# Nanobody mutations against a Methylobacterium variabile carrier domain

The target is the carrier domain-containing protein from Methylobacterium variabile.

Target sequence: MTEDAVLAELGPLFEEIFGEPIALSPGLTAEDVEGWDSTRMIEIIVAVEAHFRITLTTREVDGLRSVGDLAAVIVRRSAGRLTGG

Starting nanobody, numbered sequentially along the chain: QVQLVESGGGLVQAGDSLRLSCAASGRTDSIGAVAWFRQAPGKEREFVAAINWIYGSTYYADSVRGRFTISKDNAKNTVNLRMNSLKSEDTAIYYCAALPLGRGTSLYPASAYDYWGQGTQVTVSS

In silico complex, binder last:
Amino acid sequence: MTEDAVLAELGPLFEEIFGEPIALSPGLTAEDVEGWDSTRMIEIIVAVEAHFRITLTTREVDGLRSVGDLAAVIVRRSAGRLTGG
Amino acid sequence: QVQLVESGGGLVQAGDSLRLSCAASGRTDSIGAVAWFRQAPGKEREFVAAINWIYGSTYYADSVRGRFTISKDNAKNTVNLRMNSLKSEDTAIYYCAALPLGRGTSLYPASAYDYWGQGTQVTVSS
């Protein structure tokens, strides 16, 4: 799964969490999105883990700086899941 | 830096279909999203539909969901609004608008959009 494909799937997840559609792009940070606090971050991580059927570590979550970083971690975790090995 | 030109408006009867086009030119690599807004006489500009320029995610106002379809033609840098089952309530000037790449704003408010076309009139008679 590519980063672009992941970003396209993140749109609906963010819409559900924020209550409205958000203009996502790879360089976007939490500071660029009104209302993206630690509570929203937890909601985002929970939704991502459920939707993509992956688990992120605390270190990975703490290291996220942008929506592009999130997409990259999702790609890595999804690829590990798909390769089985 | 981004220019938007709408076309395809006109006079139609209720129940008809119409297709609007929005041609983008200039710094199209700096577009994050494109939306259609409409303004009826004496009313505020209202959100109709939007598409993420890069990823193609689409969004619709409840009043048009199921009747209108927004799409992007990547080869032509054109965003289309196919409007089916038109009603007299759809009569308005339709505007194309572009939101710059890199903003994490809602797609709904007109104030999120920096670039605007001049508008195209859609009139639906009963």

Nothing here was measured: all structures and binding effects are computed predictions.

## Arginine in place of Tyr108

The way I see it, arginine in place of the binder's Tyr108 is a predicted gain for binding. The tyrosine, in CDR3, rests against the target's Glu20 and Pro21. Arginine keeps the Pro21 contact, forms salt bridges with Glu15 and Glu20, and hydrogen-bonds to the Gly19 backbone. The binder's Leu107 also picks up target Ile22. A long, positive side chain seems well suited to this acidic patch, and the mutant becomes the working design.

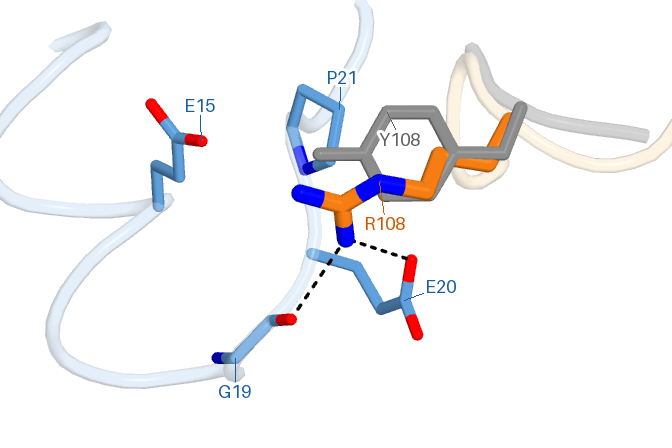
Arginine (orange) in place of Tyr108 (gray), with target residues Glu15, Gly19, Glu20 and Pro21 in blue. These views use one predicted model apiece and draw its polar contacts as dashes; a bond that most other predictions lack is treated as absent in the text.

## Arginine in place of Ser106

Should the binder carry arginine in place of Ser106, its predicted affinity will fall sharply. This CDR3 serine sits against the target's Glu20 and hydrogen-bonds to it, whereas the mutant has no reliable modelled position on the target. A nearby acid is evidently not enough to justify an arginine, perhaps because there is too little room. Ser106 stays.

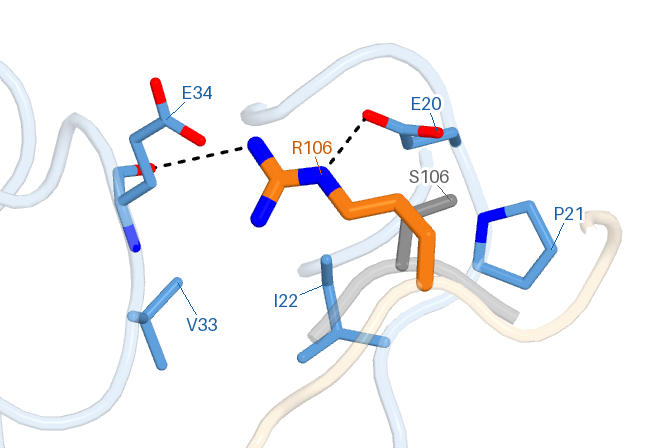
Arginine in place of Ser106, near target Glu20, Pro21 and Ile22.

## Isoleucine in place of Leu107

Once isoleucine is in the sequence in place of Leu107, computed affinity will be about unchanged. Both CDR3 residues make a backbone-to-backbone hydrogen bond with target Pro21 and lie against Pro21 and Ala23. Isoleucine loses the Ile22 contact, apparently at little cost. The working design keeps leucine.

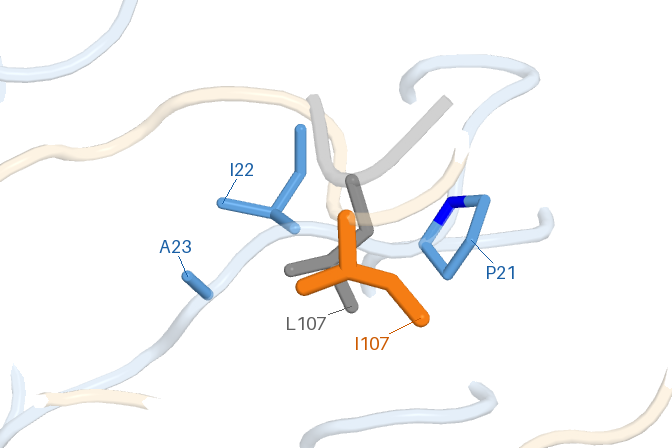
Isoleucine in place of Leu107, with target Pro21, Ile22 and Ala23.

## Phenylalanine in place of Tyr55

With phenylalanine in place of Tyr55, affinity is estimated to be much higher than that of the working design. The CDR2 tyrosine touches target Asp4, Leu7 and Ala8 on a helix, plus Pro26 in a loop. Phenylalanine gives up Asp4, keeps the others and adds Leu24 and Ser25. My inference is that dropping the hydroxyl lets the ring settle into a largely nonpolar site. This mutation is carried forward alongside Arg108.

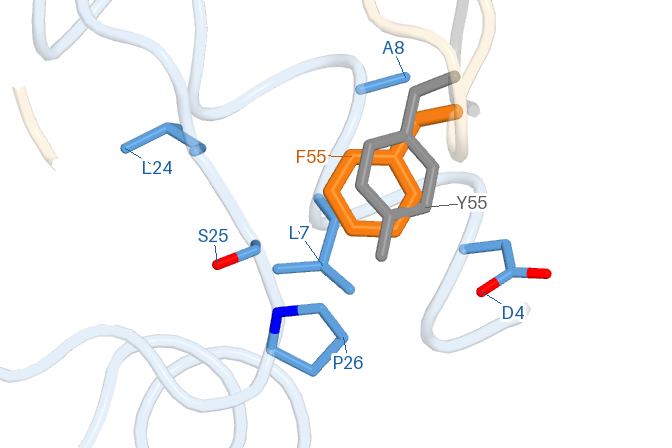
Phenylalanine in place of Tyr55, among target Asp4, Leu7, Ala8, Leu24, Ser25 and Pro26.

## Tyrosine in place of Arg108

I read tyrosine in place of Arg108 as a large predicted loss for binding. The ring returns to the target's Glu20 and Pro21, but the salt bridges to Glu15 and Glu20 disappear, as does the contact between binder Leu107 and target Ile22. Charge pairing appears to matter with Phe55 present too, so Arg108 remains.

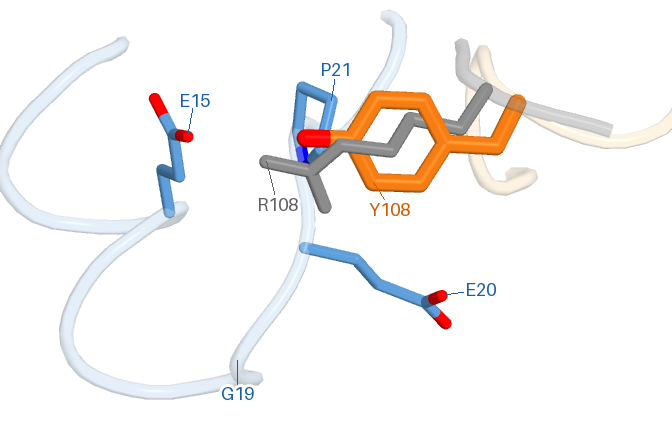
Tyrosine in place of Arg108, beside target Glu15, Gly19, Glu20 and Pro21.

## Serine in place of Gly104

Should the binder carry serine in place of Gly104, its expected affinity will drop steeply. The CDR3 glycine makes a backbone-to-backbone hydrogen bond with target Asp32, and with serine the modelled arrangement becomes uncertain. Glycine permits close approaches and backbone angles that other residues find difficult, and either could matter here. It is retained.

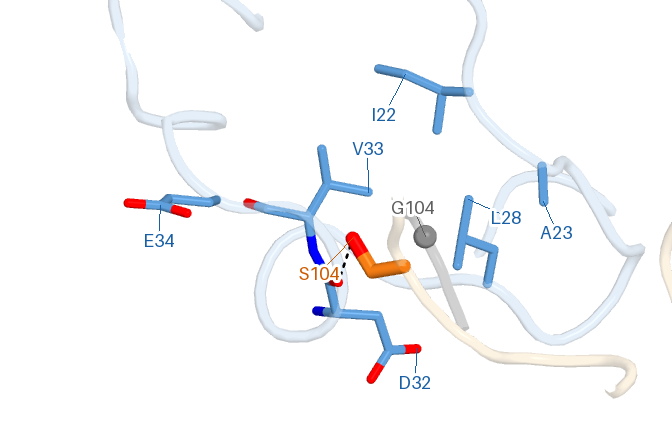
Serine in place of Gly104, near target Leu28, Asp32 and Val33.

## Phenylalanine in place of Leu107

Once phenylalanine stands in place of Leu107, predicted affinity will be far lower. Leucine fits against target Pro21, Ile22 and Ala23 while bonding to the Pro21 backbone, but the mutant cannot be placed with confidence. Since isoleucine is tolerated, I suspect the site accepts a medium aliphatic group and lacks room for a ring. Leu107 stays.

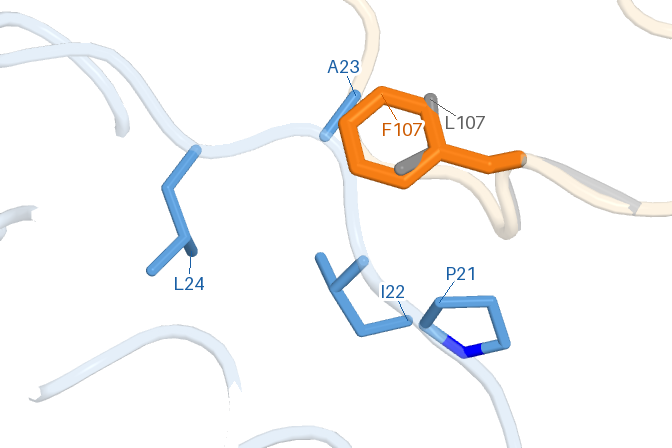
Phenylalanine in place of Leu107, laid onto the earlier design's pose by target Pro21, Ile22, Ala23 and Leu24.

## Lysine in place of Asn52

The mutant with lysine in place of Asn52 is estimated to bind much more weakly than the working design. The CDR2 asparagine hydrogen-bonds to the backbone of target Leu24, and no trustworthy complex emerges with lysine. A long, charged side chain probably cannot reproduce the short amide's geometry. Asn52 is kept.

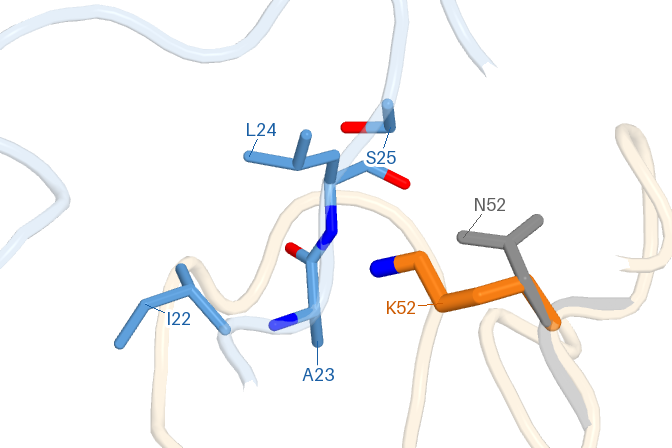
Lysine in place of Asn52, overlaid on the earlier design's pose near target Ala23, Leu24 and Ser25.

## Leucine in place of Tyr59

As I see it, leucine in place of Tyr59 is a major predicted loss for binding. This CDR2 tyrosine lies against target Pro21, and leucine leaves the binder's placement unresolved. Aromatic rings stack well on proline, so being hydrophobic may not be sufficient here. The mutation is dropped.

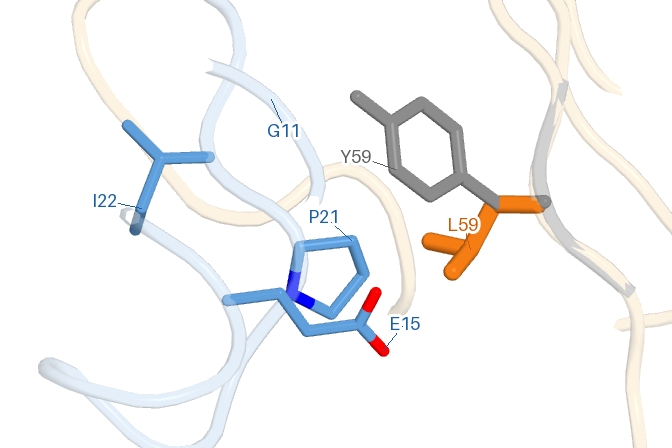
Leucine in place of Tyr59, laid onto the earlier design's pose with target Gly11, Glu15, Pro21 and Ile22.

## Asparagine in place of Tyr59

Should the binder carry asparagine in place of Tyr59, its computed affinity will fall a long way. Again, no dependable binding geometry emerges. A small polar amide presumably cannot cover target Pro21 as the ring does, so tyrosine stays.

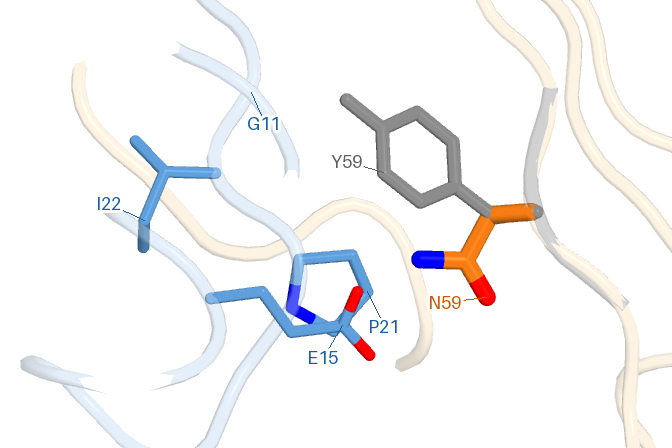
Asparagine in place of Tyr59, overlaid on the earlier design's pose with target Gly11, Glu15, Pro21 and Ile22.

## Tryptophan in place of Tyr59

Once tryptophan is in place of Tyr59, expected affinity will be roughly the same. It preserves the contact with target Pro21, reaches Gly11 and hydrogen-bonds to Glu15. The contacts do not explain why these additions bring no benefit, but the substitutions at this position together suggest a need for an aromatic ring. The working design keeps Tyr59.

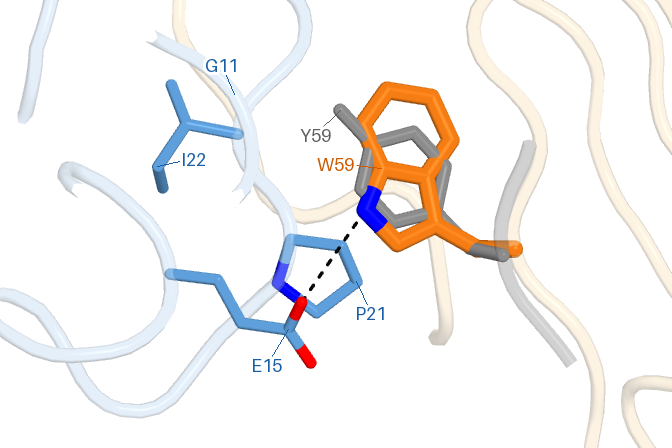
Tryptophan in place of Tyr59, with target Gly11, Glu15, Pro21 and Ile22.

## Tyrosine in place of Ala33

With tyrosine in place of Ala33, affinity is estimated to be far above that of the working design. The CDR1 alanine has no consistent contact with the target. Tyrosine reaches Ala23 and Leu24 and hydrogen-bonds to the Leu24 backbone, probably filling unused space.

The rest of the interface adjusts. Binder Ser57 meets target Ala8 and binder Tyr59 hydrogen-bonds to Glu15, while Phe55 lets go of the target's Ser25 and Pro26, and Leu107 of Ile22. Tyr33 joins Phe55 and Arg108 in the working design.

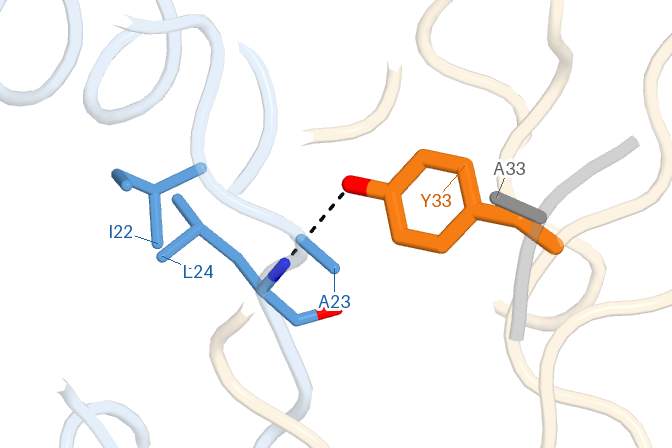
Tyrosine in place of Ala33, beside target Ile22, Ala23 and Leu24.

## Tyrosine in place of Phe55

To my eye, tyrosine in place of Phe55 is a large predicted loss for binding. The ring still touches target Asp4, Leu7 and Ala8, but no longer Leu24. The binder also loses the hydrogen bonds from Asn52 to the Leu24 backbone and from Tyr59 to Glu15, along with Leu99's contact with Ala23. The added hydroxyl seems to disturb the fit well beyond its own site. Phe55 remains.

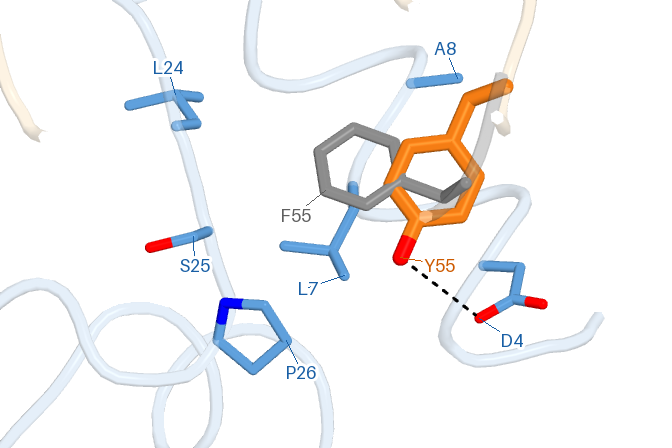
Tyrosine in place of Phe55, among target Asp4, Leu7, Ala8 and Leu24.

## Serine in place of Arg108

Should the binder carry serine in place of Arg108, its predicted affinity will plunge. Arginine bridges target Glu15 and Glu20 and leans on Pro21, whereas the serine mutant has no convincing docked structure. Serine lacks both the reach and the charge, which likely explains the result. Arg108 is kept.

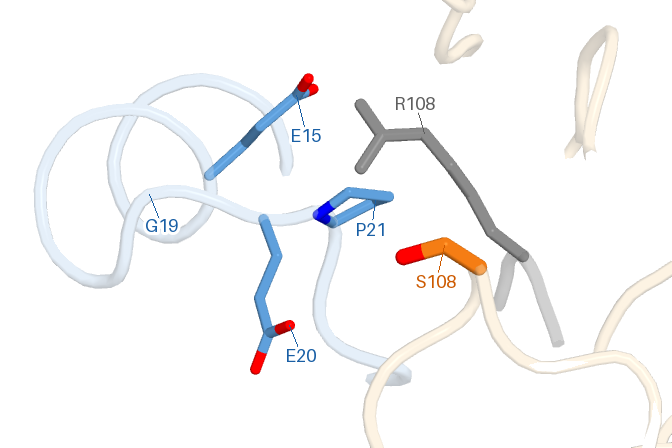
Serine in place of Arg108, near target Glu15, Gly19, Glu20 and Pro21.

## Methionine in place of Tyr33

Once methionine is in place of Tyr33, modelled affinity will be much lower. It touches target Ala23 but loses both the packing and the backbone hydrogen bond at Leu24. Binder Ile54 gains a contact with Pro26, yet the hydrogen bonds from Tyr59 to Glu15 and from Ser106 to Glu20 go, as does Arg108's salt bridge to Glu20. A rigid ring with a hydroxyl appears to anchor the binder better than a flexible nonpolar chain. Tyr33 stays.

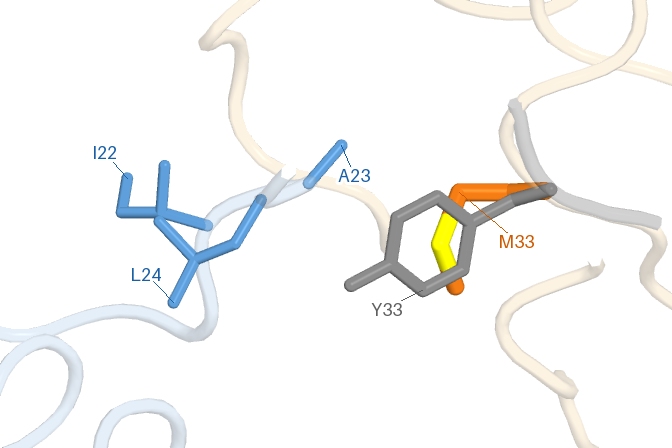
Methionine in place of Tyr33, beside target Ile22, Ala23 and Leu24.

## Valine in place of Ser106

The mutant with valine in place of Ser106 is estimated to have far lower affinity than the working design. Valine cannot make serine's side-chain hydrogen bond to target Glu20, and the complex becomes poorly defined. Taken with the arginine result, this suggests the position needs to be both small and polar. Serine is retained.

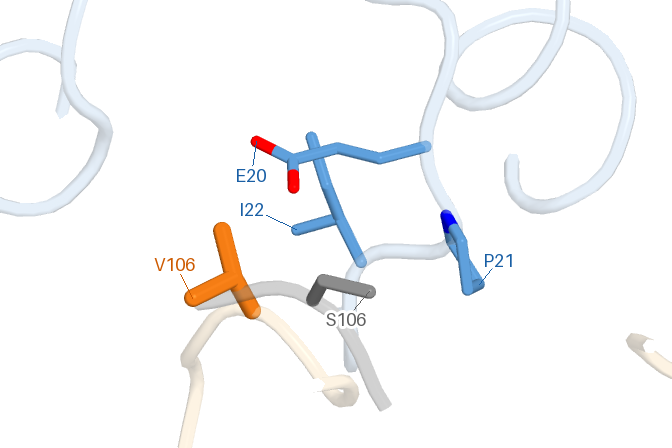
Valine in place of Ser106, near target Glu20, Pro21 and Ile22.

## The final design and what the target wants

The best design overall has tyrosine in place of Ala33, phenylalanine in place of Tyr55 and arginine in place of Tyr108. It is predicted to bind far better than the starting nanobody, with a confidently modelled interface.

Final sequence: QVQLVESGGGLVQAGDSLRLSCAASGRTDSIGYVAWFRQAPGKEREFVAAINWIFGSTYYADSVRGRFTISKDNAKNTVNLRMNSLKSEDTAIYYCAALPLGRGTSLRPASAYDYWGQGTQVTVSS

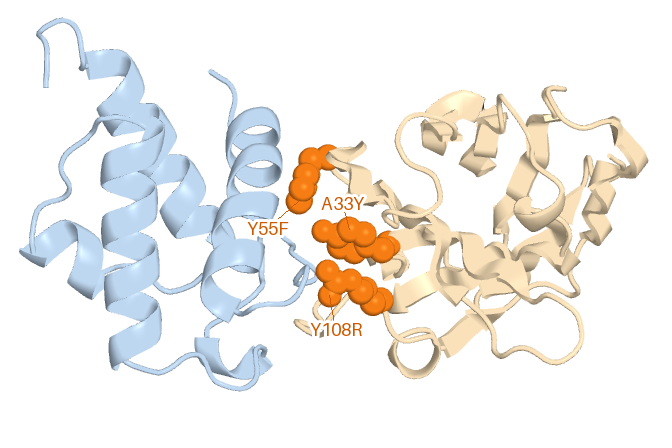
The final complex, with the target in pale blue, the binder in pale orange and the mutated side chains as orange spheres.

The predictions favor a binder that follows the target's loop from Glu20 to Leu24. Binder Thr105 and Leu107 pair with the backbone of Ala23 and Pro21, Leu99 rests on Ala23, and Tyr33 and Asn52 both hydrogen-bond to the Leu24 backbone. On the nonpolar patch around target Leu7, Ala8 and Leu24, the preference is for phenylalanine at binder position 55. The acidic Glu15 and Glu20 are best served by arginine at 108 and a small hydrogen-bonding serine at 106, while Pro21 suits tyrosine or tryptophan at 59 and leucine or isoleucine at 107.

The same predictions argue against a hydroxyl on the ring at 55, a neutral residue at 108, a nonaromatic one at 59, and alanine or methionine at 33. They also discourage added bulk at Asn52, Gly104, Ser106 and Leu107, even when it brings a positive charge close to an acid.